The target was an integrase from Pseudomonadaceae.

Target sequence: MWQIDSSNEALQQTAFRPLQQDAFQRLQQGASLKGLLKPFKGKGELAQFAEQCRVLEVGLKELAQGVLAQVRRHPFTLLPVRLTEQNTQAGTMFLRWQHVATRRMGVGVWAEMVGYPKTPIPMLQDLYALELQRITLNMQISLIHSIGKQAAECAEKMGQAEAVLMERLQQGTNLMQHN

Starting minibinder sequence: SDPNKGEKDYIIMLVEFAISFNIDLGDMTGDEALEMGMKKVEESGLFTDEELEEARKKFEKVIEEVLS

All structures and binding outcomes here were predicted by computer, not measured.

## Round 1

M13Q and F17V altered the binder's first helix, where Met13 touched target Pro120 and Phe17 lay against Leu79, Pro80, Met113, Tyr116, Thr119 and Pro120. In predicted binding, the variant outperformed the starting design and became the parent for further mutations. Gln13 still touched Pro120, now joined by binder Leu14, while Val17 met only Tyr116 and Lys118. Binder Ser20 gained a hydrogen bond to Tyr116. The helix may have settled better with less bulk, although neither mutation was tested alone.

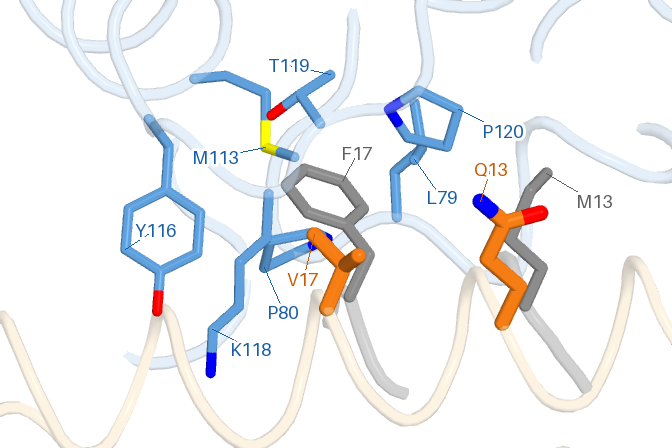
F17V and M13Q, with old side chains gray, new ones orange and target residues, including Tyr116, Lys118 and Pro120, blue. In every panel, a dashed line is a polar contact in that particular model; the text counts only contacts that most of the models share.

## Round 2

G6A replaced a glycine that grazed target Trp2, and N22S an asparagine hydrogen-bonded to target His99. The variant was expected to bind less tightly than the parent and was set aside. Ala6 and Ser22 only brushed target Ala10 and Pro80, respectively. Serine was probably too short to reach His99, though G6A may also have contributed.

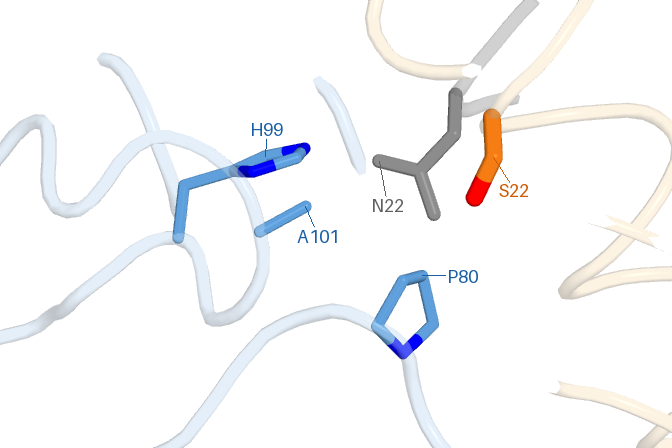
N22S beside target Pro80, His99 and Ala101.

## Round 3

A18F, D27W and K40I came together. Ala18 rested on target Pro80, Asp27 formed a hydrogen bond to His99 and a salt bridge with Arg104, and Lys40, in the second helix, bonded to the Thr77 backbone. With these mutations, the modelled complex was far weaker. No reliable pose emerged, but crowding at Pro80 and the loss of polar bonds were plausible causes.

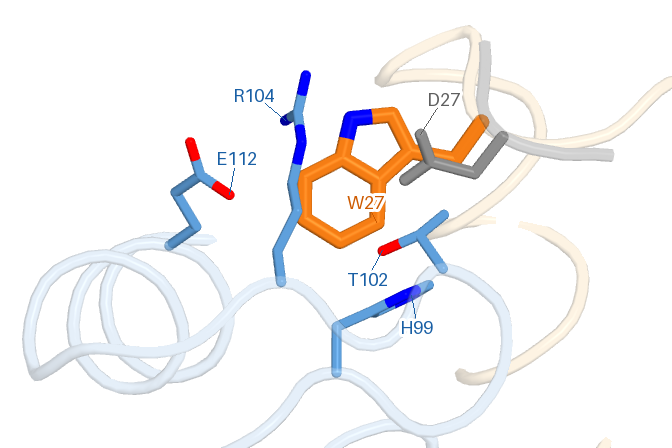
D27W near target His99, Thr102 and Arg104.

## Round 4

D24N, M28Y and K40R replaced an aspartate hydrogen-bonded to target Tyr116, a loop methionine skimming Ala101, and the lysine beside Thr77 and Leu78. Predicted binding fell far short of the parent's. Asn24 made no stable contact, Tyr28 still only skimmed Ala101, and Arg40 bonded to the Leu78 backbone. Binder Ser20 and Phe21 lost backbone hydrogen bonds with Tyr116, suggesting that the combination loosened the hold on this tyrosine.

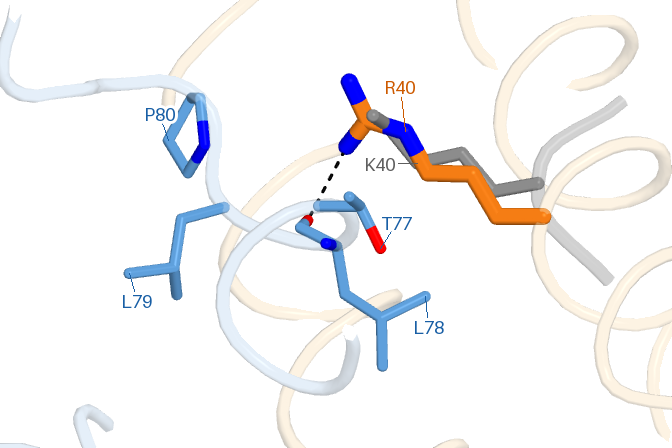
K40R beside target Thr77 and Leu78.

## Round 5

V17F restored phenylalanine where valine touched target Tyr116 and Lys118, while F21Y added a hydroxyl to a ring surrounded by target Pro80, Val81, His99, Glu112, Met113 and Tyr116. The variant was predicted to bind much less tightly than the parent. Phe17 regained its broad footprint, but Tyr21 no longer reached Val81 or His99, and binder Ser20 lost a hydrogen bond to Tyr116. Bulk at 17, a poorly accommodated hydroxyl, or both could have been responsible.

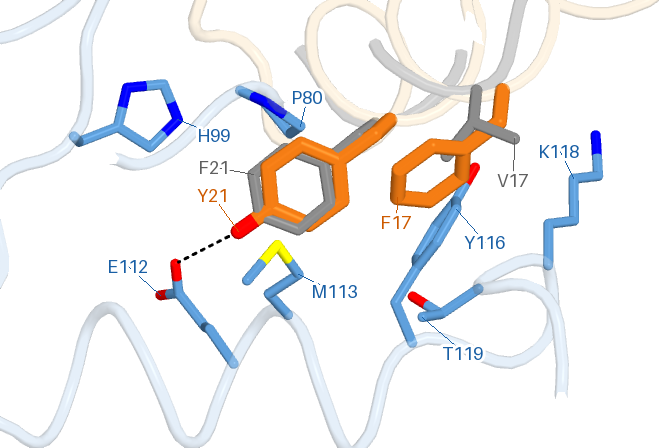
F21Y and V17F among target Pro80, Met113 and Tyr116.

## Round 6

P3M changed a loop residue with no lasting target contact, and L14W enlarged a leucine lying against target Leu78, Pro120 and Met123. When both were introduced, the computed complex was much weaker. Trp14 exchanged Pro120 for Leu79, and binder Val17 left Tyr116 and Lys118 for Pro120. The large indole may have pushed the helix out of position.

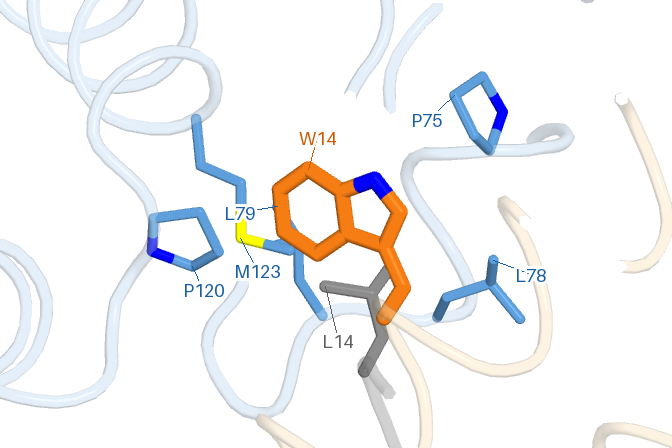
L14W among target Leu78, Pro120 and Met123.

## Round 7

N22D placed a negative charge on the residue hydrogen-bonded to target His99. The variant surpassed the parent in predicted binding and replaced it. Asp22 kept the bond, while binder Asp27 released His99 and Thr102, and binder Lys40 bonded to the Leu78 backbone. A carboxylate probably made a stronger partner for histidine than the similarly sized amide had.

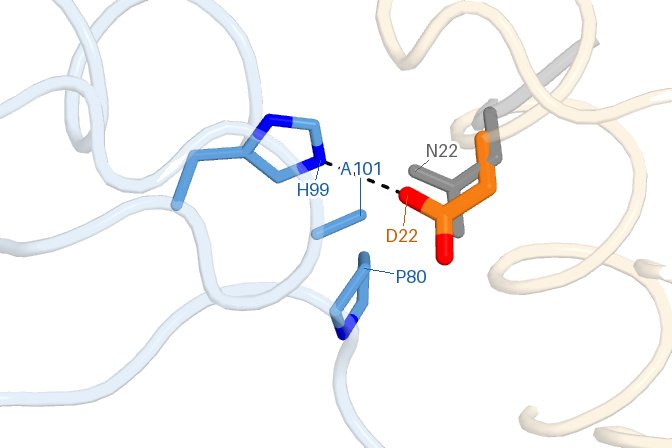
N22D beside target Pro80, His99 and Ala101.

## Round 8

L25G removed a side chain that leaned on target Glu112. The variant was expected to bind about as well as the parent, which was retained. Gly25 made no persistent contact, but binder Asp27 returned to target His99 and Thr102. Either the leucine contributed little or these changes offset each other.

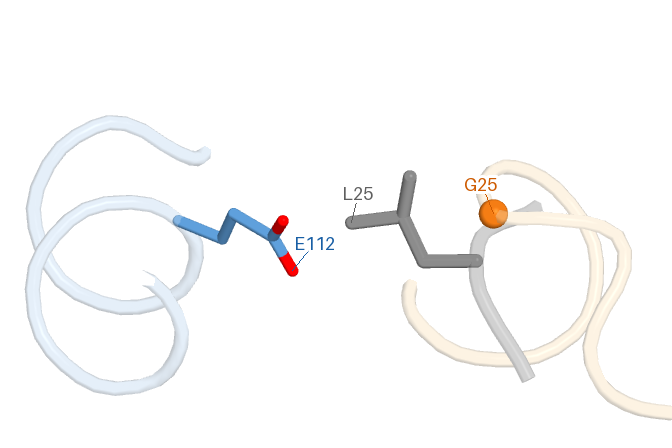
L25G near target Glu112.

## Round 9

S20F replaced a serine that hydrogen-bonded with target Tyr116 through both side chain and backbone. With phenylalanine there, the modelled complex was weaker. Phe20 touched Tyr116 without either bond, and binder Asp24 also lost hold of it. Nonpolar contact apparently could not make up for this polar network.

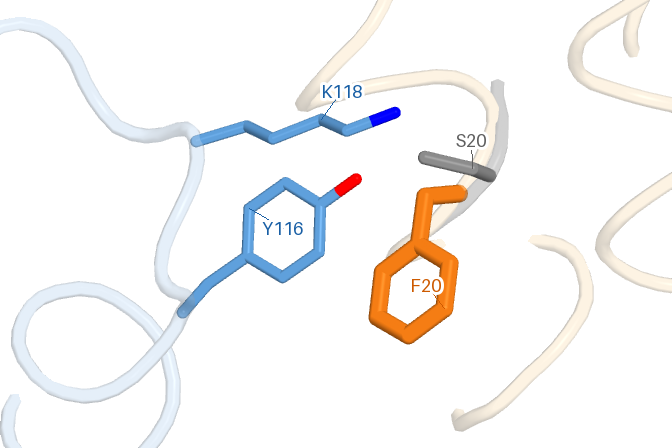
S20F beside target Tyr116 and Lys118.

## Round 10

L14V shortened the leucine that spanned target Leu78, Pro120 and Met123. In computed binding, the variant underperformed the parent. Val14 kept Leu78 and Met123 but lost Pro120, as did binder Tyr10 and Gln13. Since tryptophan had also missed Pro120, leucine's particular size and shape seemed to suit this hydrophobic patch.

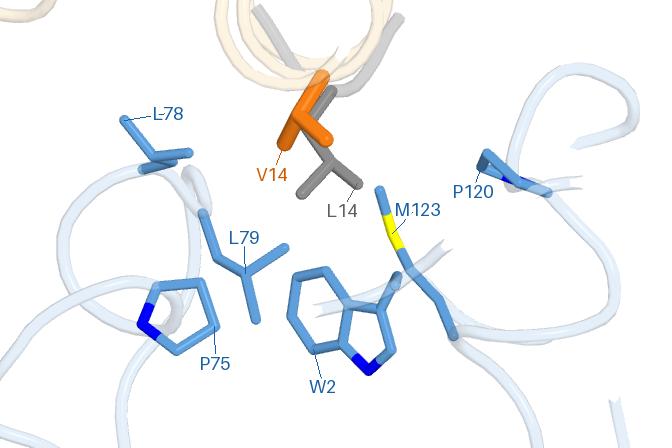
L14V among target Leu78, Pro120 and Met123.

## Round 11

D24E lengthened the acid bonded to target Tyr116, L25G again removed the leucine on target Glu112, and V66A trimmed a third-helix residue outside the interface. The variant was predicted to bind more tightly and became the parent. Glu24 kept its hydrogen bond and added a salt bridge to target Lys118, while Gly25 and Ala66 made no stable contacts. Glutamate's longer reach was a plausible explanation, as L25G alone had been neutral, but D24E was never isolated.

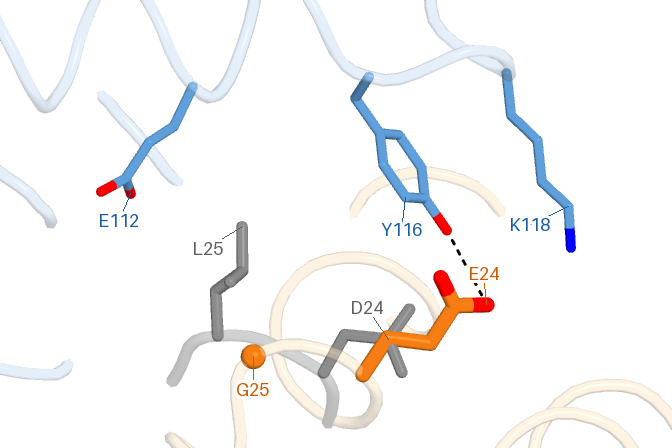
D24E and L25G near target Glu112, Tyr116 and Lys118.

## Round 12

K40R, now alone, replaced the lysine that lay against target Leu78 and bonded to its backbone. With arginine introduced, the predicted complex was weaker. Arg40 made the same contacts, so these did not explain the loss.

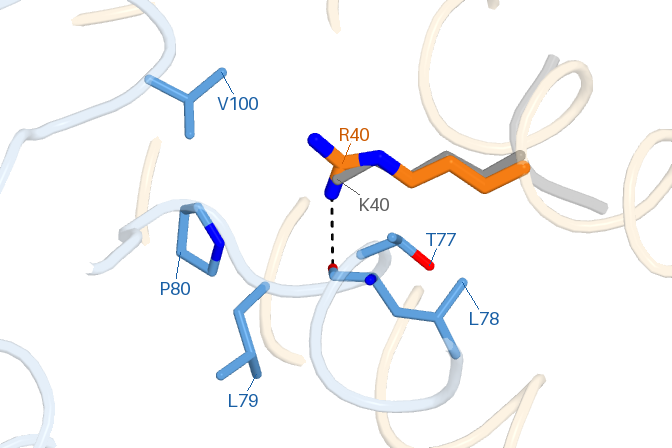
K40R beside target Thr77, Leu78 and Val100.

## Round 13

I11N and F21H made two hydrophobic positions polar. Ile11 had touched target His74 and Leu78, and Phe21 had touched Pro80, Val81, Glu112, Met113 and Tyr116. Modelled binding lagged far behind the parent's. Asn11 gained a hydrogen bond to His74, but His21 retained only Pro80 and Tyr116. The new bond probably could not repay the loss of buried nonpolar surface.

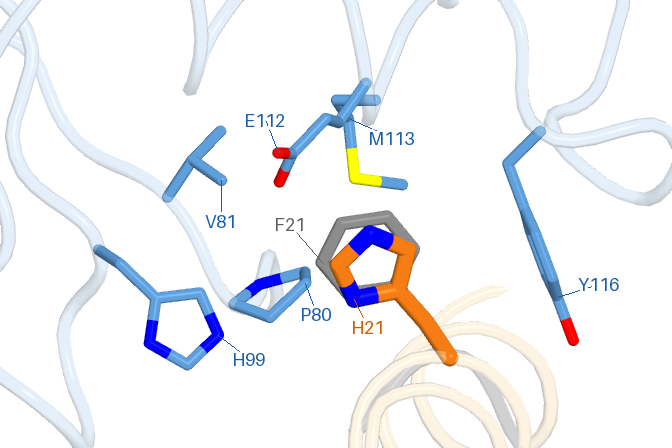
F21H among target Pro80, Val81, Met113 and Tyr116.

## Round 14

D22L, E24K and D27Q removed acids that engaged, respectively, target His99, the Tyr116 and Lys118 pair, and His99 with Thr102. The variant was expected to bind far less tightly than the parent. Leu22 rested on Pro80 with no bond to His99, Lys24 scarcely reached Tyr116, and Gln27 added contact with Ala101. Lost polar bonds and a positive charge near Lys118 were likely causes.

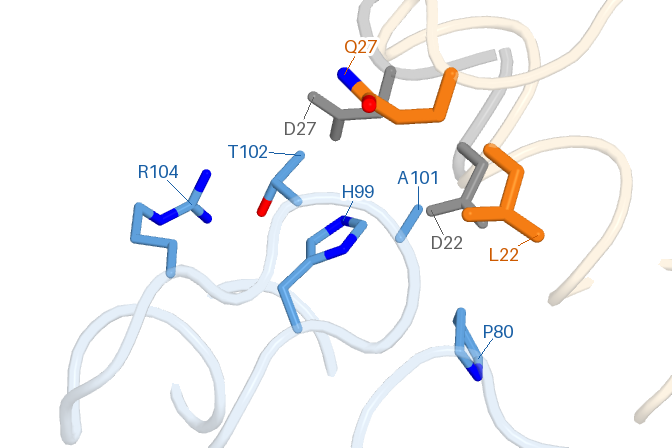
D27Q and D22L near target Pro80, His99 and Thr102.

## Round 15

I11K and S20D put charges in place of the isoleucine on target His74 and Leu78 and the serine bonded to target Tyr116. The resulting complex was computed to be far weaker. Lys11 hydrogen-bonded to His74 and Asp20 formed a salt bridge with Lys118, but binder Phe21 and Glu24 lost their hydrogen bonds to Tyr116. Asp20 may have competed with Glu24, and partly burying Lys11 may have been costly.

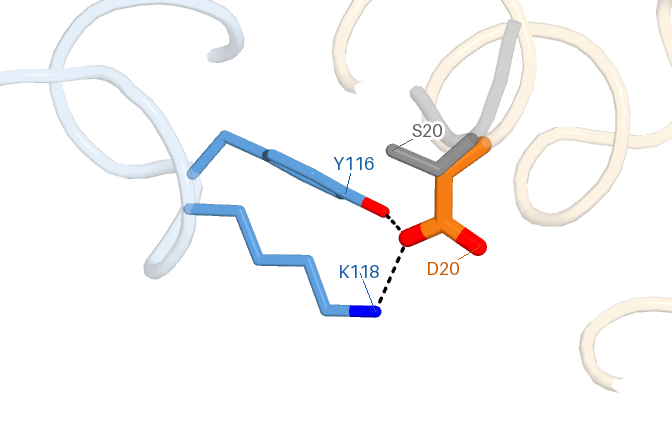
S20D beside target Tyr116 and Lys118.

## Round 16

L14Q and V17A changed the leucine on target Leu78, Pro120 and Met123 and the valine on target Tyr116 and Lys118. In predicted binding, the variant greatly underperformed the parent. Its placement was too uncertain to assign contacts, but the helix had presumably lost too much of its hydrophobic face.

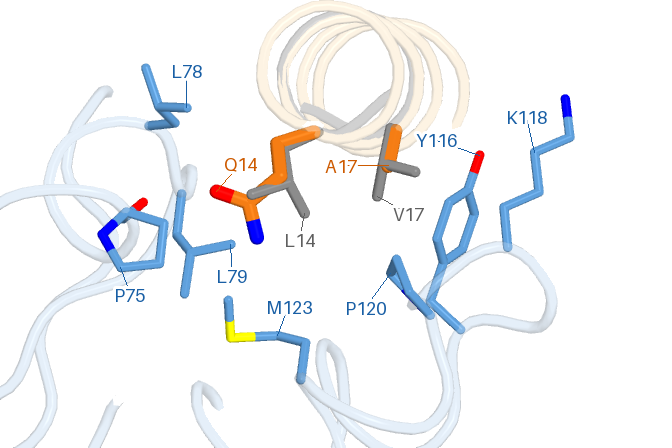
L14Q and V17A laid onto the parent's pose, near target Leu78, Tyr116, Pro120 and Met123.

## The final design

The best design came from round 11 and carried M13Q, F17V, N22D, D24E, L25G and V66A. It was predicted to bind far better than the starting design, with a confidently modelled interface.

Final sequence: SDPNKGEKDYIIQLVEVAISFDIEGGDMTGDEALEMGMKKVEESGLFTDEELEEARKKFEKVIEEALS

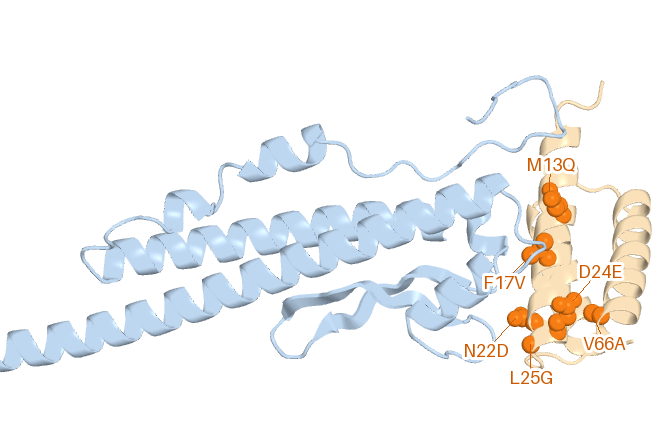
The final complex, with the target pale blue, the binder pale orange and side chains that differ from the start as orange spheres.

## What the target wanted

The predictions favored a first helix with a closely fitted hydrophobic face: Ile11 against target His74 and Leu78, Leu14 across Leu78, Pro120 and Met123, and Phe21 among Pro80, Val81, Met113 and Tyr116. Compact Val17 and Ala18 completed that face.

Around it, they favored well-placed polar groups: Asp22 for target His99, Ser20 for Tyr116, Glu24 for both Tyr116 and Lys118, and Lys40 for the Leu78 backbone. Single mutations supported the choices at binder positions 14, 20, 22 and 40, whereas the others rested on combined changes.

The predictions argued against shortening Leu14, placing an aromatic ring at 20 or substituting arginine at 40. With less certainty about the individual causes, they also disfavored bulky rings at 14, 17 and 18, polar residues at 11, 14 and 21, and removal of the acids at 22, 24 and 27.